A binder for this site has to satisfy several kinds of chemistry at once. The target, a DUF892 family protein from Bacteroidota, presents a greasy patch on its helices, bordered by asparagines and a histidine that want polar partners, by lysines on one side and by a pair of glutamates on the other. A side chain that suits one of these neighbours may be wrong for the next, a few ångströms away.

The binder is a minibinder of 88 residues. Both structures and outcomes here are computed, not measured: each change in binding reflects how a structure prediction model rates that variant's interface. Whether any of these designs really binds is unknown.

Target sequence: METRAPGYLFQMTKTENVDKQGLFNKELSNLYAIAKQTNHYFNGSDIYFLSEGVQQMLMDYLKLICQTEEMASEALDQMDVNPTNTKDSIVEEITENLRQIADKDLDEPVKALSYQMSINRLMGYHLANMENIALLAKDQKGLQPLLALRKDLSGYKEQLFA

Starting binder sequence: MSEEDKKEYQRLLDIVAERVEKYAKENPKVAFAKKNILLILSEKNEKIQAGVPVSRAGVDDDILLEFLREFLSEDDAQEMFDIIKRAR

Predicted starting complex, target first:
């Protein structure tokens, strides 16, 4: 009579199963955080060293940021997701870089160019995050107004150095 | 939202807009953030006049109230802020 080896335990690899809905919730919450942190930074910022044309383009971009924040918040509310504690570390670093450039003792043309390059990174990061949402939400017609902002965002990014 | 609130918000917004525009002419190098917040208040006005809920997007409440206190009396700033909160 053969005895069984004691204690054979079939171990399933524990994976963090982030289902598609869970991943979508996280990505949308992060898009909300990008918009909220960007608004917060620019609502306390003075950018006198930028030309009037660039300042106007930036105001147009911040209107798009408000639309992003609003639409993301509305969608998250409908899914009963509270994004309040979500923070995006990349936007935090970019906005800290913007602050540091503004504070540096640089020739104003160099300061303006450096600042615009960091804004370009911010817009690129924002656009990439919207593309991630588009990837996850291709079947969700309710988000098409939010995703349509990508075209306007790309346009503002192209205008930044025009 | 009452018709009284809609009229009062429009009245207060017109005062804020006039004072921000004057500020910006006198202080063009430091006007960007104030012009941006005025734009946000104008967009909230569109929602208020249409009877549509106003979102919290664009500016945090502490920054918004501080901005309103800069351009309005304490009582008017609080009233405008309270209208925004009721419109949410």
């Amino acid at each position: 009579m053969e005895t069984r080896a004691p204690g054979y335990l079939f171990q399933m690899t524990k994976t963090e199963n982030v289902d598609k809905q869970g991943l979508f919730n996280k990505e949308l919450s992060n898009l909300y955080a990008i918009a909220k942190q960007t608004n917060h930074y620019f609502n306390g910022s003075d950018i006198y060293f930028l030309s009037e044309g660039v300042q106007q383009m930036l105001m147009d971009y911040l209107k798009l940021i408000c639309q992003t924040e609003e639409m993301a918040s509305e969608a998250l509310d409908q899914m009963d997701v509270n994004p309040t504690n979500t923070k995006d570390s990349i936007v935090e670093e970019i906005t800290e870089n913007l602050r540091q450039i503004a504070d540096k003792d640089l020739d104003e043309p160099v300061k303006a160019l450096s600042y615009q390059m960091s804004i370009n990174r911010l817009m690129g990061y924002h656009l990439a995050n919207m593309e991630n949402i588009a990837l996850l939400a291709k079947d969700q017609k309710g988000l098409q107004p939010l995703l349509a902002l990508r075209k306007d965002l790309s346009g503002y990014k192209e205008q930044l150095f025009a | 939202m009452s018709e009284e609130d809609k009229k009062e918000y429009q009245r207060l917004l017109d005062i804020v807009a006039e004072r921000v525009e004057k500020y910006a002419k006198e202080n063009p190098k430091v006007a960007f953030a104030k012009k941006n917040i005025l734009l946000i208040l104008s967009e909230k006005n569109e929602k208020i006049q249409a009877g549509v809920p106003v979102s919290r997007a664009g500016v945090d409440d502490d920054i918004l109230l501080e901005f309103l206190r800069e351009f309005l009396s304490e009582d008017d700033a609080q009233e405008m802020f309270d209208i925004i909160k009721r419109a949410r």

In the starting model, the binder's second helix lies over the greasy patch. Its F32 sits among the target's F42, I47, Q55, L58, M59 and L62, and I40 touches C66. Around them, binder N36 hydrogen-bonds to target N43, E43 pairs with K63, and K47 pairs with E70. A binder loop from S55 to D60 completes the interface: A57 rests against E69 and E70, the backbone of G58 hydrogen-bonds to N43 and E69, V59 touches N43, and D60 pairs with K36. An earlier loop places K29 against Y48 and V30 against D46.

Each design below changes the parent sequence, meaning the best design so far.

## V30T

The V30T variant of this binder is predicted to be stronger than the parent sequence, so T30 is carried forward. Position 30 lies in the loop just before the second helix, beside the target's D46. Valine and threonine are similar in size, and both touch D46 in the models. The difference is polarity: threonine brings a hydroxyl, which probably suits an acidic neighbour better than a purely greasy side chain does. The contacts themselves hardly explain the gain, since T30 adds none and binder V59 loses its contact with N43.

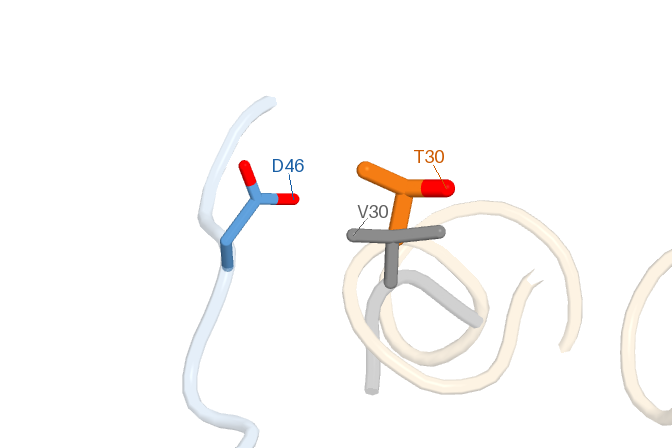
The V30T mutation beside target residue D46, with the old side chain in gray, the new one in orange and the target's residue in blue. The close-ups each come from a single predicted structure, whose polar contacts are dashed; some don't hold up in repeat predictions, and the text doesn't count them.

## K47R

Computed scoring of K47R against the target places it below the parent sequence, and K47 stays. This residue is near the end of the second helix, where its positive charge pairs with the target's E70. Arginine is also positively charged, and the model keeps the same salt bridge. The contacts therefore don't explain the predicted loss. What the design does show is that preserving a charge pair on paper need not preserve predicted binding.

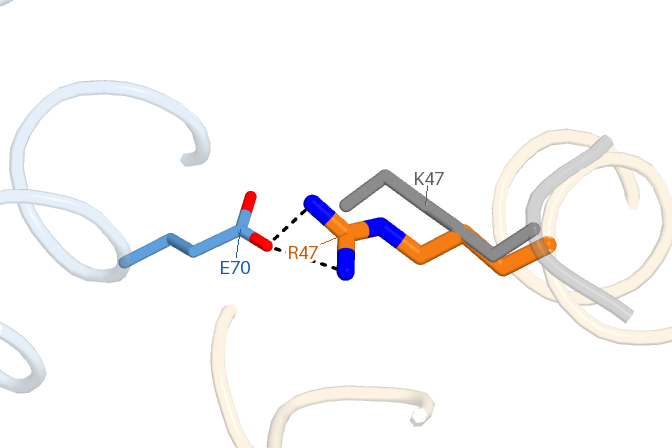
The K47R mutation and target residue E70.

## I37M with A57S

Binding by the variant carrying I37M and A57S is predicted to trail that of the parent sequence by a wide margin, so neither mutation is kept. On the second helix, M37 touches the target's N43 just as I37 does. In the loop, S57 still touches E69 but no longer reaches E70, which A57 also contacts. Other losses follow: binder I40 leaves C66, while K47 and S55 both lose E70. L39 gains contacts with L62 and K63, but these evidently don't compensate. The weakened grip on the glutamates is a plausible reason for the drop, though the two mutations arrive together and the blame can't be divided.

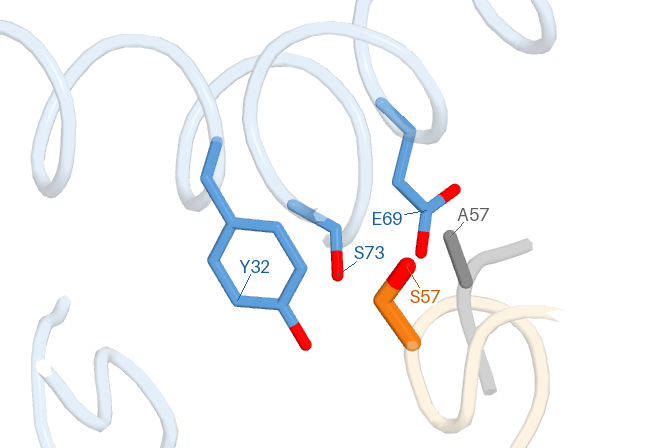
The A57S mutation near target residues Y32, E69 and S73, with the old binder laid onto the new pose.

## F32N with G58A

The likely effect of F32N with G58A is that predicted binding gets much weaker, and the parent sequence is unchanged. F32 is the large aromatic side chain in the greasy patch, touching I47, L58, M59 and L62. G58 is the loop residue whose backbone hydrogen-bonds to N43 and E69. With both replaced, the model no longer settles on a reliable placement for the binder, so there are no new contacts to compare. Asparagine is small and polar, a poor substitute for phenylalanine among nonpolar neighbours, but this pair can't show how much of the loss belongs to G58A.

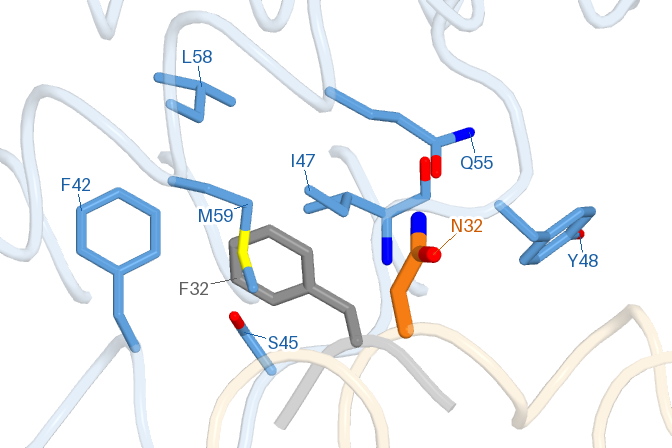
The F32N mutation near target residues F42, S45, I47, Y48, Q55, L58 and M59.

## F32Y with L39E

Modelled in complex with the target, the variant with F32Y and L39E is seemingly a much weaker binder, and both mutations are dropped. Y32 remains in the greasy patch, touching F42, I47, M59 and L62, but it gives up L58. At position 39, also on the second helix, leucine has only a marginal contact with M59. The new glutamate forms a salt bridge with K63, yet binder E43 loses its own salt bridge with that same lysine. One charge pair seems to replace another, so little is gained. How the loss divides between the two mutations stays open here.

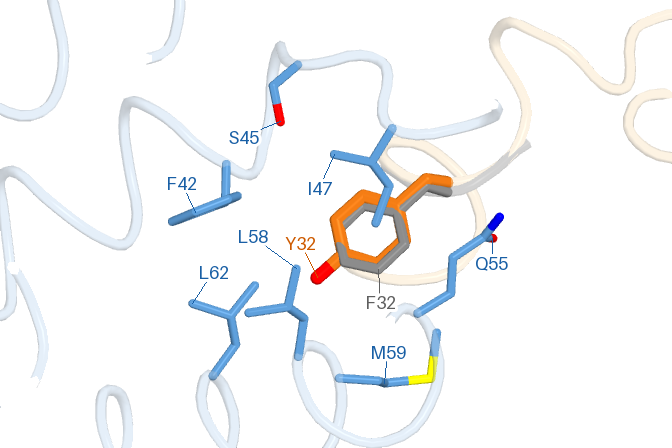
The F32Y mutation near target residues F42, S45, I47, Q55, L58, M59 and L62.

## K35Q

With K35Q in place, the binder is predicted to match the parent sequence, which remains as it was. K35 is on the second helix, near the edge of the greasy patch, and makes only a fleeting contact with the target's M59. Glutamine, shorter and uncharged, touches M59 more consistently. That small improvement in contact brings no clear predicted benefit. Equally, losing the positive charge appears to cost nothing, perhaps because K35 has no acidic partner on the target.

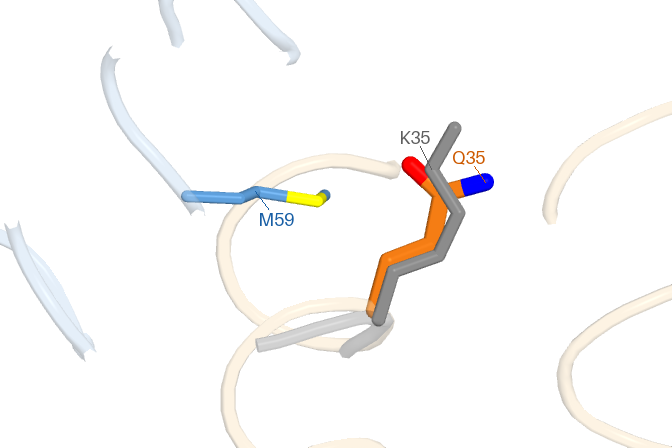
The K35Q mutation and target residue M59.

## A57V

The A57V variant of this binder is predicted to be much weaker than the parent sequence, so A57 is retained. Valine is a modest enlargement, and it keeps the contacts with E69 and E70 while adding one with C66. The cost appears elsewhere: the backbone of G58 loses its hydrogen bond to E69, D60 loses its salt bridge with K36, and A33 loses N43. L39 does gain K63. A likely reading is that the loop has little room for extra bulk here, and that the larger side chain disturbs its better-placed neighbours.

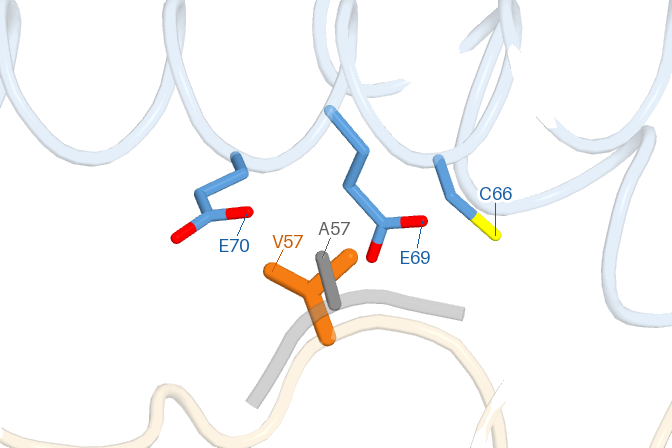
The A57V mutation near target residues C66, E69 and E70.

## F32V with N36F

Computed scoring of F32V with N36F places the variant far below the parent sequence, and neither mutation is carried forward. V32 is too small to cover what F32 covers: of I47, L58, M59 and L62, it keeps only I47. One helical turn along, F36 touches N43, M59, L62 and C66, but it can't replace the hydrogen bond that N36 makes to N43. Moving the aromatic ring from 32 to 36 thus trades away both a greasy anchor and a polar contact. Which loss matters more isn't resolved by this pair.

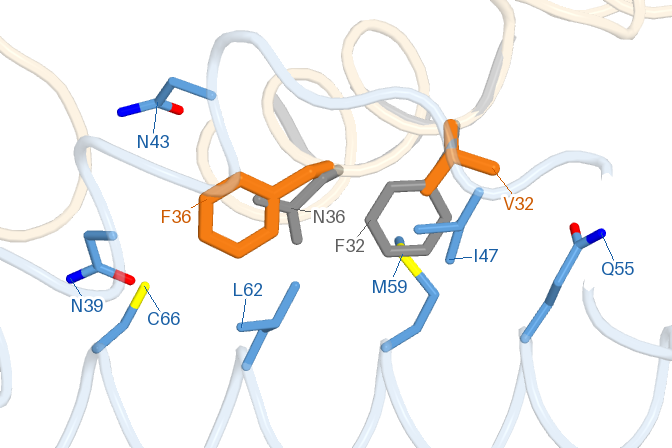
The F32V and N36F mutations near target residues N39, N43, I47, Q55, M59, L62 and C66.

## N36H with Q78K

Binding by the variant with N36H and Q78K is predicted to surpass that of the parent sequence, so both mutations are carried forward. N36 makes one hydrogen bond, to N43. H36 makes hydrogen bonds to N39, N43 and the backbone of F42, and also packs against N39, F42, N43, M59 and L62. Histidine is both polar and aromatic, which probably suits a spot where asparagines meet the greasy patch. Position 78, on the fourth helix, has no steady target contact before or after. H36 is therefore the likelier source of the gain, but the two are not separated.

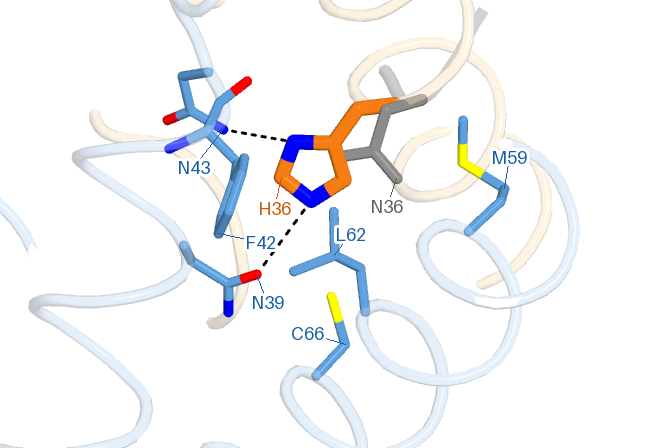
The N36H mutation near target residues N39, F42, N43, M59, L62 and C66.

## V59Y

The likely effect of V59Y is that predicted binding gets much weaker, and V59 stays. This loop residue touches the target's N43. Tyrosine is far larger, yet it makes less of that contact, only grazing N43. T30 gains a contact with D46, which doesn't offset the change. The extra size probably fits poorly at this point in the loop.

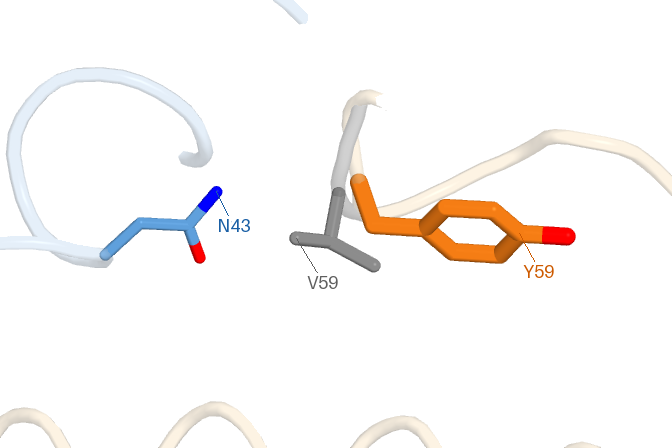
The V59Y mutation and target residue N43.

## G58Y

Modelled in complex with the target, the G58Y variant is seemingly a much weaker binder, so G58 is kept. On contacts alone this is surprising. Y58 packs against C66, E69 and E70, and its side chain hydrogen-bonds to E70 and to the backbone of C66. The backbone hydrogen bond to E69 survives, but the one to N43 is lost, and A57 no longer touches E70. Replacing glycine, which has no side chain, with a bulky tyrosine probably strains a closely fitted loop, and new contacts don't make up for it.

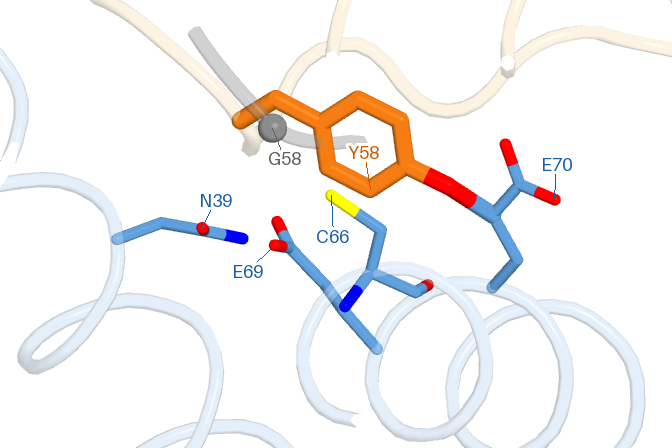
The G58Y mutation near target residues N39, C66, E69 and E70.

## F32Y

With F32Y in place, the binder is predicted to underperform the parent sequence by a wide margin, and F32 remains. Here the mutation stands alone. Y32 keeps I47, M59 and L62, gains F42, and hydrogen-bonds to the backbone of L58, but loses its packing against Q55 and L58. Tyrosine differs from phenylalanine by a single hydroxyl, so the likely problem is a polar group placed in a mostly nonpolar patch.

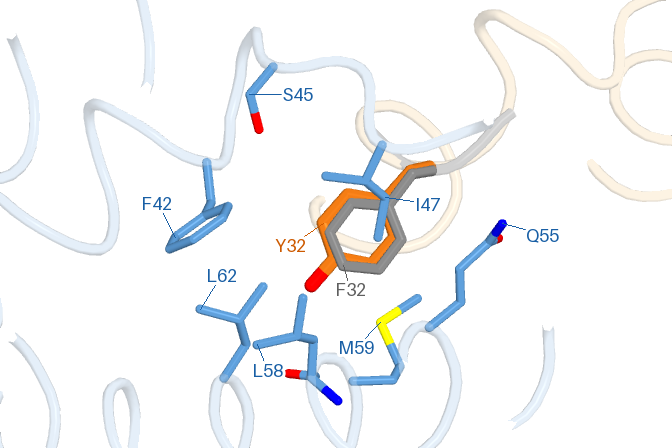
The F32Y mutation near target residues F42, S45, I47, Q55, L58, M59 and L62.

## F32Y with I63M

The variant with F32Y and I63M is predicted to be a much weaker binder than the parent sequence, and neither mutation is kept. Y32 packs against I47, M59 and L62 and hydrogen-bonds to the backbone of M59. On the third helix, M63 touches N43 more firmly than I63, which only skims H40 and N43. Meanwhile H36 loses its hydrogen bonds to N39 and the F42 backbone. Since F32Y alone is already predicted to be costly, I63M evidently doesn't rescue it; its own effect remains unknown.

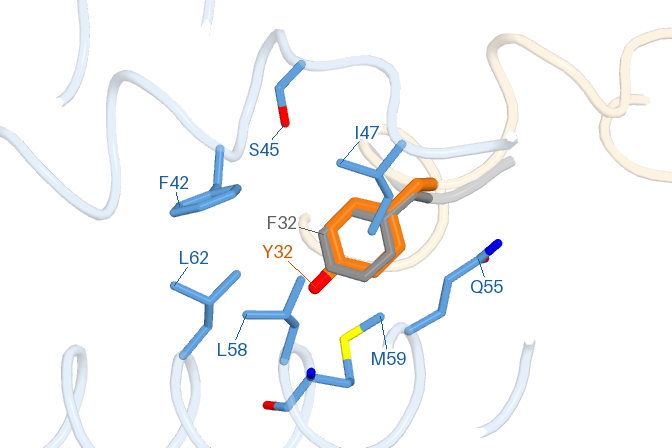
The F32Y mutation, in the variant that also carries I63M, near target residues F42, S45, I47, Q55, L58, M59 and L62.

## E43M

Computed scoring of E43M places it above the parent sequence, so M43 is carried forward. E43, on the second helix, packs against K63 and forms a salt bridge with it. Methionine gives up that charge pair but still packs against K63 and adds C66. Binder S55 also gains a hydrogen bond to E70. A flexible, nonpolar side chain probably suits the space beside C66 better than a charged one.

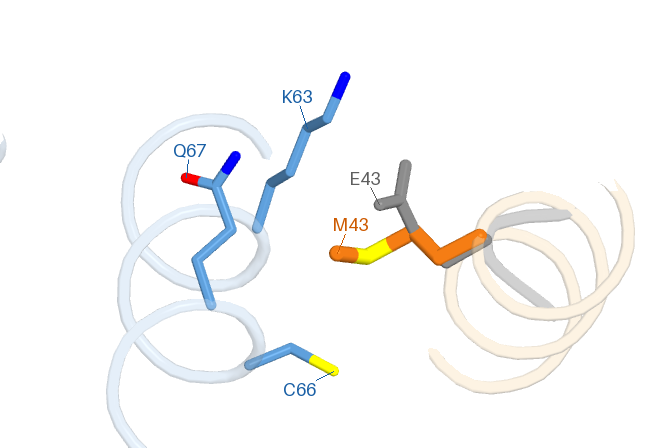
The E43M mutation near target residues K63, C66 and Q67.

## I40A with A57Q

Binding by the variant with I40A and A57Q is predicted to trail that of the parent sequence by a wide margin, and both mutations are dropped. A40 is too short to hold I40's contact with C66. Q57 keeps E69 and forms hydrogen bonds to the target's own Y32 and S73, but loses E70. Around it, S55 loses its hydrogen bond to E70, the backbone of G58 loses N43, and H36 loses M59. A new salt bridge between binder E46 and K63 doesn't compensate. Lost nonpolar contact at 40 and added bulk at 57 may both contribute.

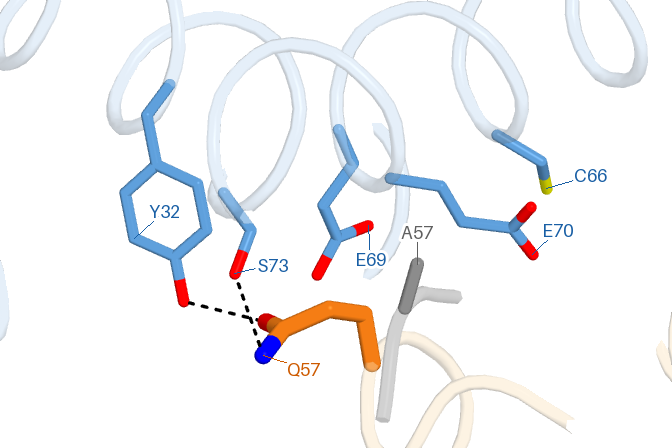
The A57Q mutation near target residues Y32, C66, E69, E70 and S73.

## K29Q

The likely effect of K29Q is that predicted binding gets neither stronger nor weaker, so the parent sequence stands. K29 lies in the loop before the second helix and touches the target's Y48, and Q29 does the same. H36 gains a hydrogen bond to the backbone of N43, without a clear predicted benefit. The positive charge at 29 seems dispensable, as the contact with Y48 persists without it.

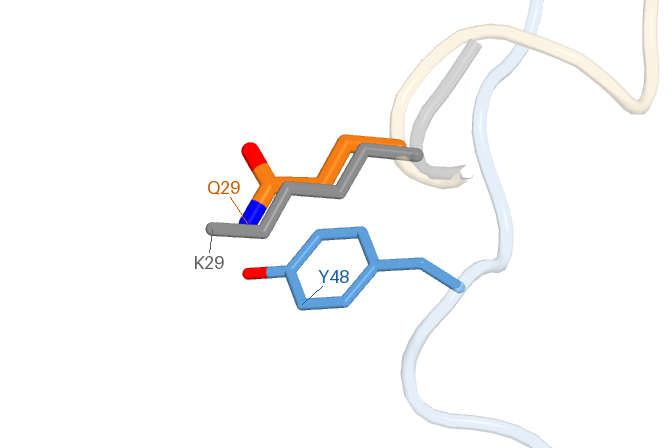
The K29Q mutation and target residue Y48.

## The best design and what the target wants

The best design is the E43M variant, which combines V30T, N36H, Q78K and E43M. It is predicted to bind much more strongly than the starting sequence, with a confidently modelled interface.

Final binder sequence: MSEEDKKEYQRLLDIVAERVEKYAKENPKTAFAKKHILLILSMKNEKIQAGVPVSRAGVDDDILLEFLREFLSEDDAKEMFDIIKRAR

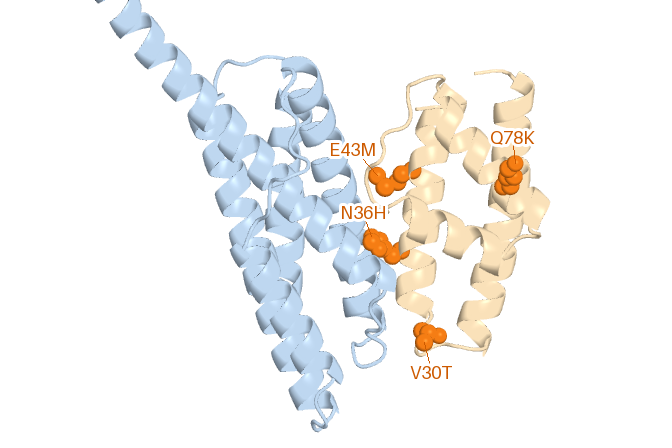
The whole final complex, with the target in pale blue, the binder in pale orange and the side chains that differ from the start shown as orange spheres.

The predictions favor a nonpolar aromatic anchor at position 32, set among I47, L58, M59 and L62. Phenylalanine fits; tyrosine alone is predicted to be much worse, and the designs containing asparagine or valine there also fall far behind, though each carries a second mutation. Position 36 appears to want a side chain that is both polar and able to pack, as histidine is, with the caution that Q78K arrives alongside it. Position 43 favors nonpolar methionine near C66, even at the price of a salt bridge with K63. I40 is probably worth keeping for its contact with C66, although its replacement is never tested alone.

In the loop, the predictions favor keeping residues small: alanine at 57, glycine at 58 and valine at 59. Valine at 57 and tyrosine at 58 or 59 are each predicted to be costly alone, and serine or glutamine at 57 appears only in losing combinations. Threonine is favored at 30, beside D46, and lysine over arginine at 47, facing E70. Positions 29 and 35 tolerate glutamine and offer some freedom. Above all, avoid polar groups in the greasy patch and bulk in the tight loop, and don't assume that an added hydrogen bond or salt bridge will repay a contact lost elsewhere.